The starting design is an antibody Fv modelled against the Fe(2+) 2OG dioxygenase domain of a eukaryotic prolyl 4-hydroxylase alpha subunit protein. All structures and binding effects here are computed, not measured, and may be mistaken.

Target: MGPHLRGVVHAMQSPPFLAFLEALTGISPLIVDPTLFGAGLHQILRNGSLQIHADFNSHRQLRLERRVNVFLFLNHDWDDAWGGELELWNRPMTQCEARIAPVRNRLVVFSSTDYSYHGHADPLACPPHRSRRSIAMYYYTRDRPQWEM

Starting heavy chain: VH: EVQLQESGPSLVKPSQTLSLTCSVTGDSVTSNRWSWIRKFPGNKLEYMGYIMPNGIAVYHPSLKSRISITRDTSKNQYYLQLNSVTTEDTATYYCARYPLEYWGQGTSVTVSS VL: DIVLTQSPATLSVTPGDSVSLSCRASQSVDSYLHWYQQKSHESPRLLIKYAKKLESGIPSRFSGSGSGTDFTLSINSVETEDFGMYFCQQSQTDPFTFGGGTKLEIK

A model of the two together, with the target as the first chain:
Amino acid sequence: MGPHLRGVVHAMQSPPFLAFLEALTGISPLIVDPTLFGAGLHQILRNGSLQIHADFNSHRQLRLERRVNVFLFLNHDWDDAWGGELELWNRPMTQCEARIAPVRNRLVVFSSTDYSYHGHADPLACPPHRSRRSIAMYYYTRDRPQWEM
Amino acid sequence: EVQLQESGPSLVKPSQTLSLTCSVTGDSVTSNRWSWIRKFPGNKLEYMGYIMPNGIAVYHPSLKSRISITRDTSKNQYYLQLNSVTTEDTATYYCARYPLEYWGQGTSVTVSS
Amino acid sequence: DIVLTQSPATLSVTPGDSVSLSCRASQSVDSYLHWYQQKSHESPRLLIKYAKKLESGIPSRFSGSGSGTDFTLSINSVETEDFGMYFCQQSQTDPFTFGGGTKLEIK
């Protein structure tokens, strides 16, 4: 990860940003994994896709529960016809509830549970010199409410 | 070039099951979302549902108790099954590839005793 | 379900007129709004995808505008081949839905 993106990731770990997430989600106190396991810069190339899935939400080494996902999209001049929209699906996996284009400076926040299904299922149709880039950040608490199990 | 062709019965009796096949050439039924759309008398279109590359099917809620969309990758075909039909299911049925730039010719289905 | 309301239901014009067809969504669909033409005895044909993107092979007299809830299909100088039905369709949220259509007919 280059030094320019390090500043953005650092800001997304800052107390003001955590306070914002806590106010937005009602989940507190949020903890950032200092090792950034599974987090950071992600890139998907032409013809790539990500099947609809739910994340693994236990951090075994730190004994933490992942509660909040945050994606920041980095793609300037993205054409919607290239696909790559983030899809958020309902708990029974019968309907996509939202499609969110991966445009530059779009911040997406959603709760992370064993049934928080998401992905971008269609192969990217971007030109060969373009890619779908994002910063993924994950936020944890010590415990998880039983209704999220 | 991608081509789609619907096949199946043109007449179905009420309470029976409507079964249609879409044969696809020029693309794989696992590479995109593959849809069924129908057009009623009176020029109303309904997006009945689609099947995703990973095999998950999505259905219009009004149909979900009686619709099934499946596929056979070895034949490069996908299927519509609509149970317990009534005269209100009389329509022209289309198969199409998302985002609907390729359509079949359509097949007219009448539900009548 | 997202309801798409198209207006007018019927539009009678003389070839050469320029026209605008409206599609309103019951909630935001961002840019995930597509326009189709269907002539008698033909399958629907994609004209405009993602609100504004002209599909390959479609004449440049067709254009789309709008975002969110209000969308417009414009035809600059209608030709005789343009008469038929026009439908909008959203792909923002399942289930995908169509508008009720606008019939473009000769005056």

Numbering runs sequentially along each chain. Binder residues are marked heavy or light, and unmarked residues belong to the target.

The light chain's CDR-L3 loop lies along the target strand from Glu97 to Arg99. Arg99 receives hydrogen bonds from light Ser91, light Gln92 and heavy Tyr50, a salt bridge from light Asp94, and packing from light Tyr32 and light Phe96. Nearby, heavy Arg33 pairs with Glu87 and Asp122, heavy Met52 and heavy Val58 rest on Trp89, and light CDR-L1 and CDR-L2 cover Asp79 to Ala81.

## Variant 1

Is binding preserved with light S31R, S91F and P95D? No, it is predicted to fall sharply. Light Ser31 hydrogen-bonds to Asp80, light Ser91 bonds to Arg99 through its backbone, and light Pro95 grazes Gln95. Larger side chains may crowd the serine sites, but the variant has no reliable pose to confirm this.

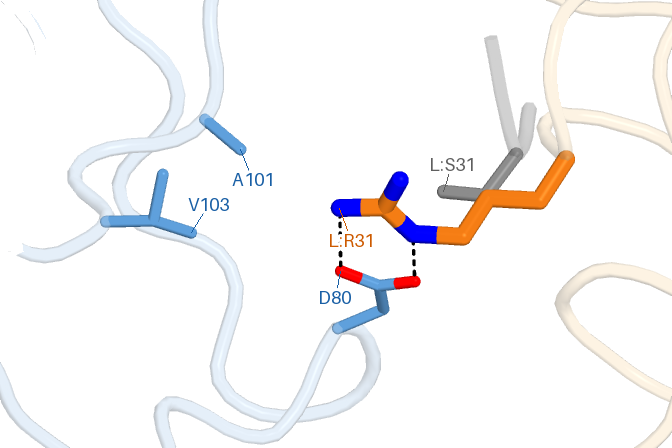
Light S31R near Asp80, Ala101 and Val103, with the old side chain gray, the new one orange and target residues blue. Dashes in these pictures mark polar contacts in a single prediction; a bond that most other predictions lack is treated as absent in the text.

## Variant 2

Do heavy I56K with light S31A and Y50M make a better binder than the current lead? No, a poorer one is predicted. Alanine lacks light Ser31's hydroxyl for Asp80, and methionine replaces the ring lying on Asp80 and Ala81. Heavy Ile56 only brushes Trp89 and Met93. The new pose is uncertain, so weaker contact around Asp80 is just one possibility.

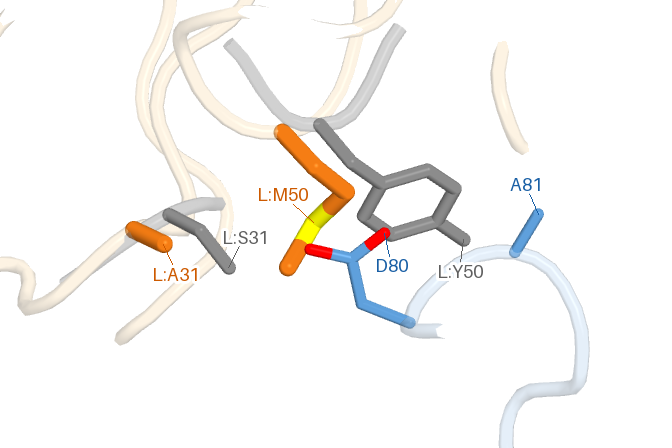
Light Y50M and S31A beside Asp80 and Ala81.

## Variant 3

Are light S31N, S91N and D94E expected to enhance or reduce affinity? They are expected to reduce it greatly. Each enlarges a polar contact residue: light Ser31 at Asp80, light Ser91 at Arg99, and light Asp94 at Cys96 and Arg99. With no dependable pose, the cause stays unresolved.

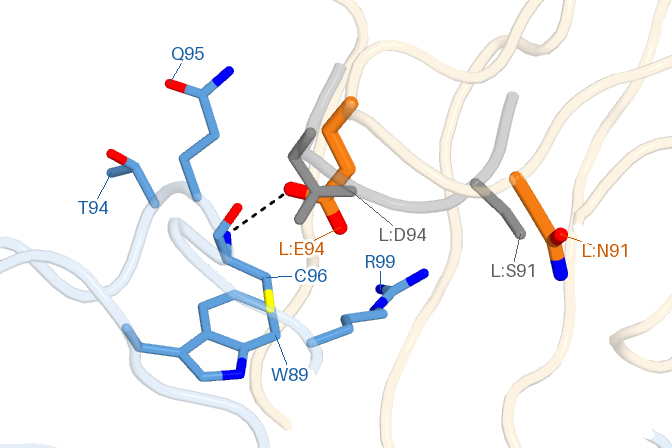
Light D94E and S91N near Gln95, Cys96 and Arg99.

## Variant 4

Keep or cut heavy Y50D and N54L with light Q92D? Cut, as predicted binding is far worse. Heavy Tyr50 and light Gln92 hydrogen-bond to Arg99, while heavy Asn54 skims Gln51 and Ile52. Aspartates might seem suited to arginine, but they are shorter and costly to bury. The model cannot place this variant confidently.

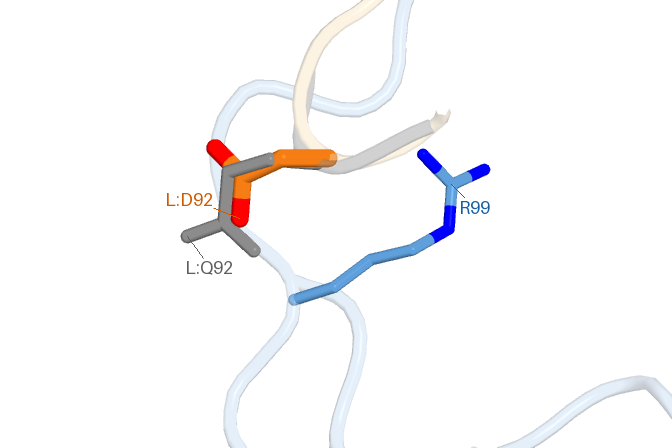
Light Q92D at Arg99, with the variant laid onto the earlier design's pose.

## Variant 5

Are light Q92K and F96I likely to gain or lose affinity? They are likely to lose it. Light Lys92 retains glutamine's hydrogen bonds to Arg99, but light Ile96 loses the phenylalanine's packing there. Lost cover and an added positive charge near arginine could both contribute.

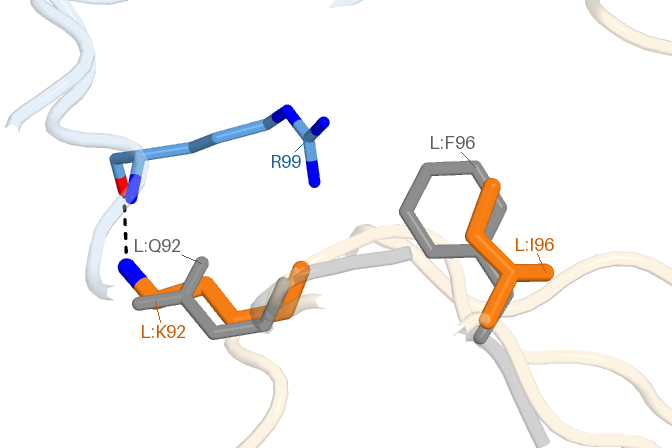
Light Q92K and F96I around Arg99.

## Variant 6

Does binding go down after heavy Y98F with light Y32N and Q92K? Yes, steeply in the prediction. Heavy Tyr98 hardly reaches Glu85 and Asp122, whereas light Tyr32 packs against Glu85 and Arg99, and light Gln92 bonds to Arg99. Asparagine probably cannot replace that ring, though no trustworthy pose emerges.

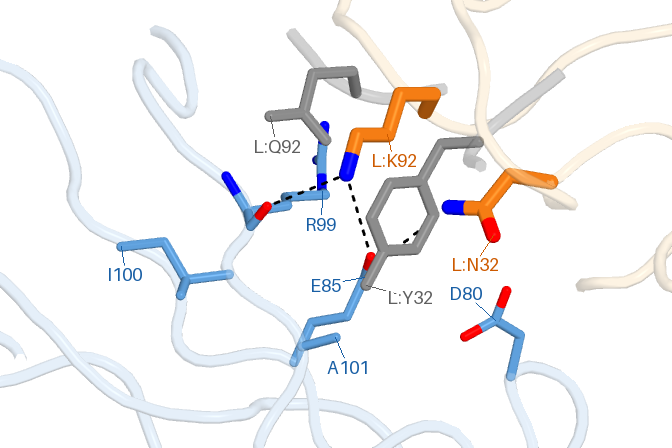
Light Y32N and Q92K near Glu85, Arg99 and Ile100.

## Variant 7

Is binding preserved with heavy P99R and light Y32F and D94G? It is predicted to be preserved and improved. Heavy Pro99 makes no lasting contact, but arginine at this CDR-H3 position forms salt bridges with Glu85 and Asp122. Light Phe32 maintains the ring packing. Light Gly94 gives up the Arg99 salt bridge while holding Cys96 backbone to backbone, and heavy Tyr98 replaces heavy Tyr50 in bonding to Arg99. The new charge pairing plausibly helps, although it is not tested alone. This variant becomes the current lead.

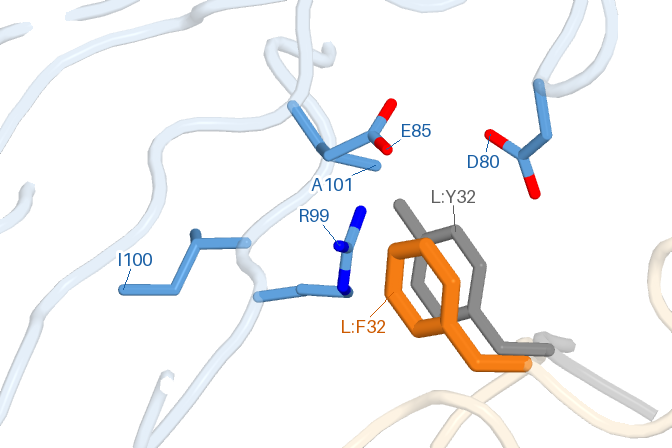
Light Y32F beside Glu85 and Arg99.

## Variant 8

Do heavy M52L and N54D with light K53S give a better binder? No, the model rates it poorer. Heavy Leu52 still packs on Trp89, and heavy Asp54 remains at the fringe of Gln51. Light Ser53 loses lysine's salt bridge to Asp79, the likeliest cost.

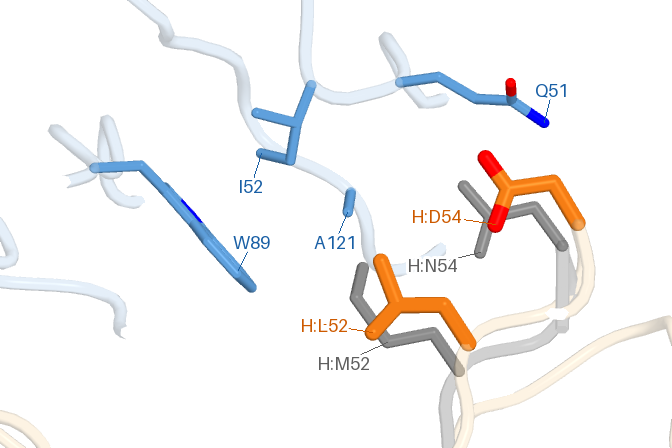
Heavy M52L and N54D near Gln51, Ile52 and Trp89.

## Variant 9

Should heavy P53T, Y98F and E101F enhance or reduce affinity? Enhancement is expected. Heavy Thr53 adds a hydrogen bond to Gln51 where proline had no steady contact, and heavy Phe98 packs on Arg99 instead of bonding to it. Heavy position 101 stays off the target. The credit cannot be divided, and all three mutations join the current lead.

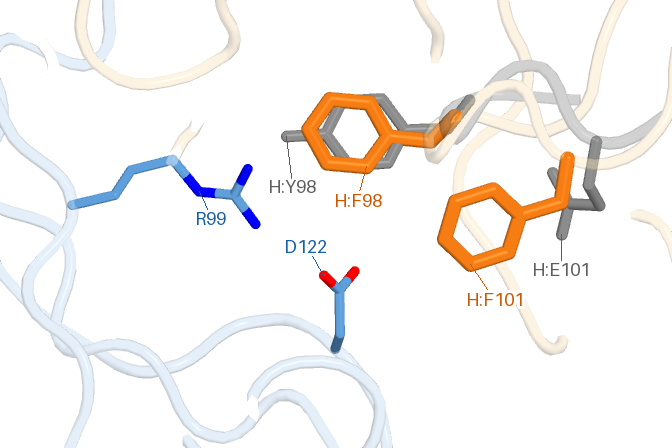
Heavy Y98F and E101F, shown with Arg99 and Asp122.

## Variant 10

What is the call on heavy M52F with light Q92F and G94E? Cut, because computed binding worsens. Heavy Phe52 reaches Ile52 as well as Trp89, and light Glu94 restores a salt bridge to Arg99. However, light Phe92 trades glutamine's side-chain bond to the Arg99 backbone for packing on Ala98, and heavy Phe98 stops packing on Arg99. These losses may outweigh the additions.

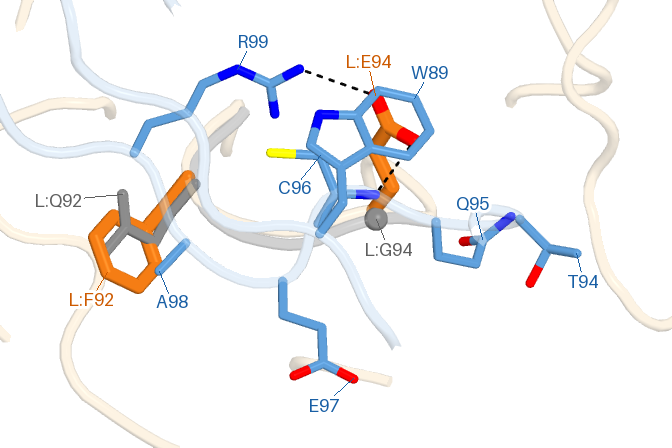
Light G94E and Q92F along the target from Gln95 to Arg99.

## Variant 11

Will heavy L100E and light S91N gain or lose affinity? A gain is likely. Light Asn91 keeps serine's backbone bond to Arg99 and adds one from its side chain. Heavy position 100 has no steady contact either way, while heavy Arg99 now packs on Asp122 and heavy Thr53 releases Gln51. S91N also appears in variant 3, so any benefit seems to depend on its surroundings. Both mutations enter the current lead.

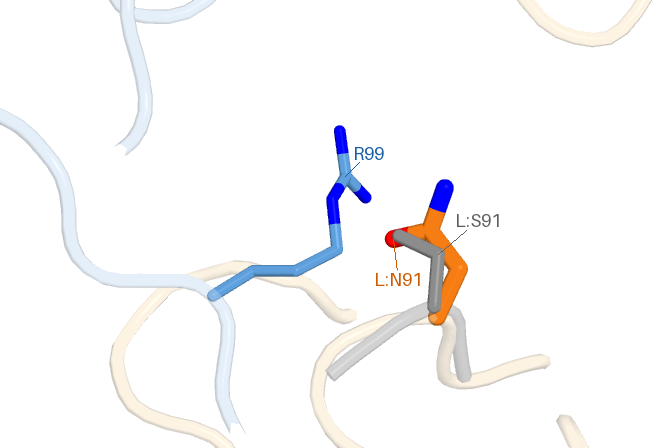
Light S91N beside Arg99.

## Variant 12

Does binding drop after heavy Y50I and light Q92W? Yes, a drop is predicted. Heavy Ile50 loses tyrosine's faint touch on Trp89 and Cys96. Light Trp92 spreads over Ala98 to Ile100 but forfeits glutamine's hydrogen bonds to Arg99, and light Asp30 loses a salt bridge with Arg106. Bulk may be a poor substitute for those polar contacts.

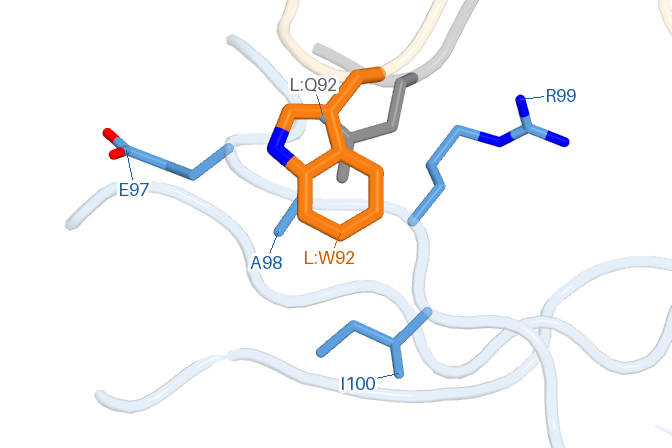
Light Q92W against Ala98, Arg99 and Ile100.

## Variant 13

Does binding survive light F32N, Q92K and T93S? It is predicted to be much reduced. Light Lys92 and light Ser93 preserve the bonds to the target strand. Light Asn32 bonds to the Arg99 backbone but abandons the ring's packing on Glu85 and Arg99, and neighbouring links to Asp80 and Arg106 disappear. This suggests that the ring matters, although Q92K accompanies asparagine both here and in variant 6.

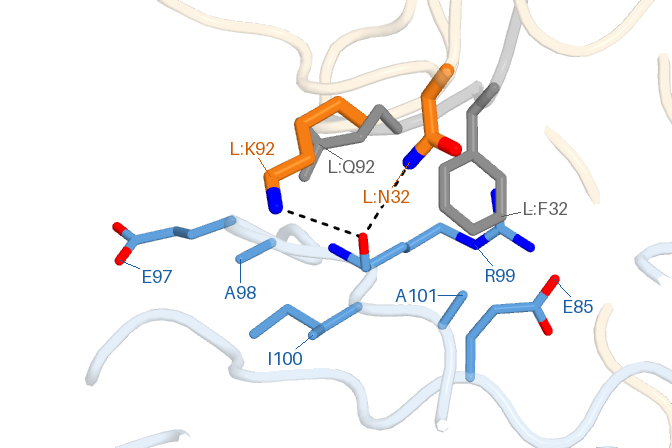
Light Q92K and F32N near Glu85, Ala98 and Arg99.

## Variant 14

Do heavy T53V and Y59W with light D30T beat the current lead? No, they are predicted to be on par. Heavy position 53 remains peripheral near Asp122, and heavy Trp59 keeps the backbone bond to Gln95. Light Thr30 loses the Arg106 salt bridge, which therefore looks dispensable. The current lead stays.

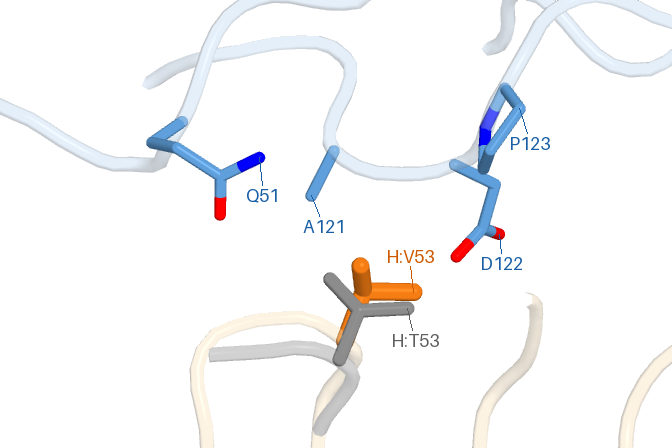
Heavy T53V near Ala121, Asp122 and Pro123.

## Variant 15

Are light D30T, P95R and F96P expected to raise or lower affinity? They should lower it greatly. The Arg106 salt bridge goes again, light Arg95 only grazes Gln95, and light Pro96 loses a faint contact with Arg99. Light Asn91's side-chain bond to Arg99 and light Thr93's bond to Glu97 also break. Since D30T is tolerated in variant 14, shifting the proline and distorting CDR-L3 is the likelier explanation.

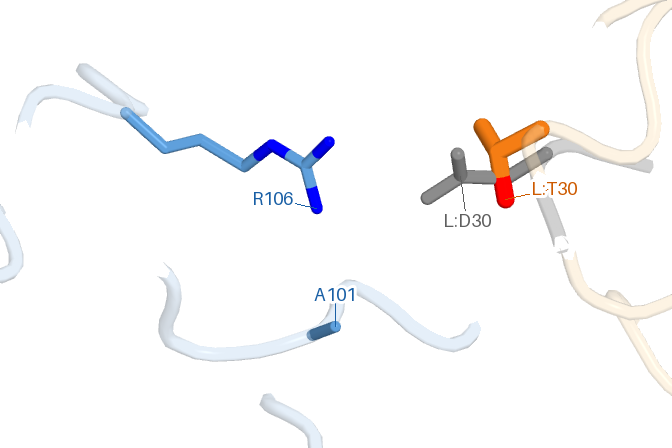
Light D30T near Ala101 and Arg106.

## Variant 16

Keep or cut heavy M52W with light Q92E? Cut, since modelled binding is far weaker. Heavy Trp52 adds Ile52 and Ala121 to methionine's Trp89 contact, light Glu92 retains the bonds to Arg99, and heavy Val58 leaves Gln95. These contacts do not explain so large a loss.

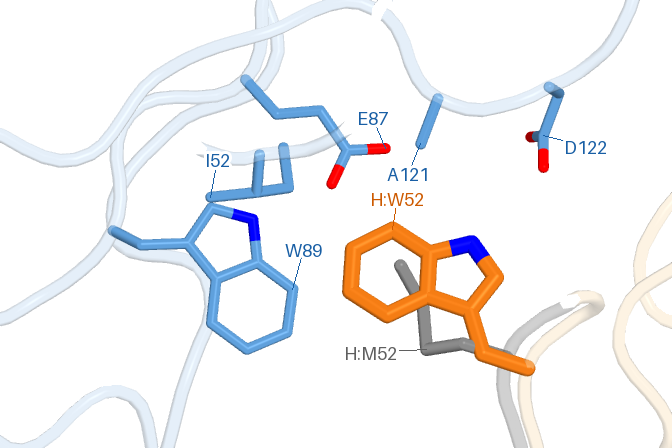
Heavy M52W among Ile52, Trp89 and Ala121.

## Variant 17

Are heavy Y50H with light Q92W and T93F likely to gain or lose affinity? A large loss is likely. Heavy His50 loses tyrosine's marginal contacts. Light Trp92 shifts its backbone bond from Arg99 to Ala98, and light Phe93 packs on Glu97 without threonine's hydrogen bond. The rings probably disturb CDR-L3's alignment with the strand.

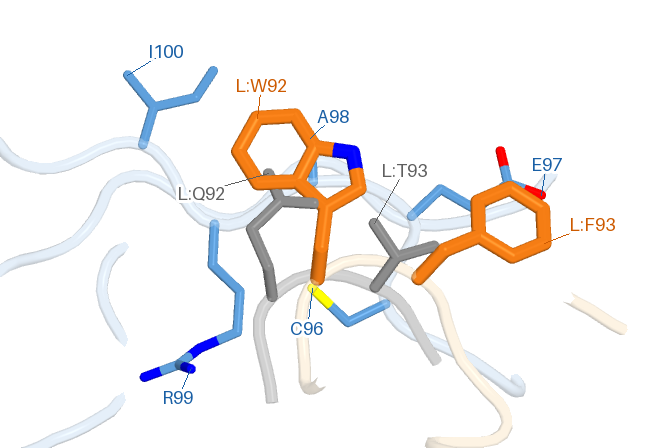
Light Q92W and T93F along Glu97 to Ile100.

## What the target wants

The best design is variant 11, predicted to bind far better than the start, with a confidently modelled interface. It carries heavy P53T, Y98F, P99R, L100E and E101F, and light Y32F, S91N and D94G.

Final design: VH: EVQLQESGPSLVKPSQTLSLTCSVTGDSVTSNRWSWIRKFPGNKLEYMGYIMTNGIAVYHPSLKSRISITRDTSKNQYYLQLNSVTTEDTATYYCARFREFYWGQGTSVTVSS VL: DIVLTQSPATLSVTPGDSVSLSCRASQSVDSFLHWYQQKSHESPRLLIKYAKKLESGIPSRFSGSGSGTDFTLSINSVETEDFGMYFCQQNQTGPFTFGGGTKLEIK

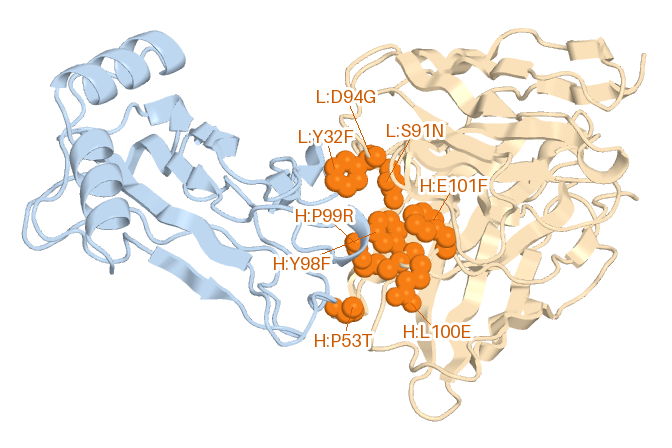
The final complex, with the target pale blue, the binder pale orange and side chains that differ from the start as orange spheres.

The predictions favor surrounding the target's Arg99 with rings at light 32 and heavy 98 and neutral hydrogen-bonding groups at light Asn91 and light Gln92. Light Thr93 and light Gly94 extend the bonding along the backbone of Glu97 and Cys96. The acidic patch of Glu85, Glu87 and Asp122 suits heavy Arg33 and heavy Arg99, while Asp79 suits light Lys53. Asp80 is met by small, polar light Ser31 and the ring of light Tyr50, and Trp89 by hydrophobic heavy Met52 and heavy Val58.

The predictions disfavor charged or aromatic residues at light 92, larger rings at heavy 52, removing the ring at light 32, and disturbing light Pro95 and light Phe96. Because every variant combines mutations, these preferences remain inferences.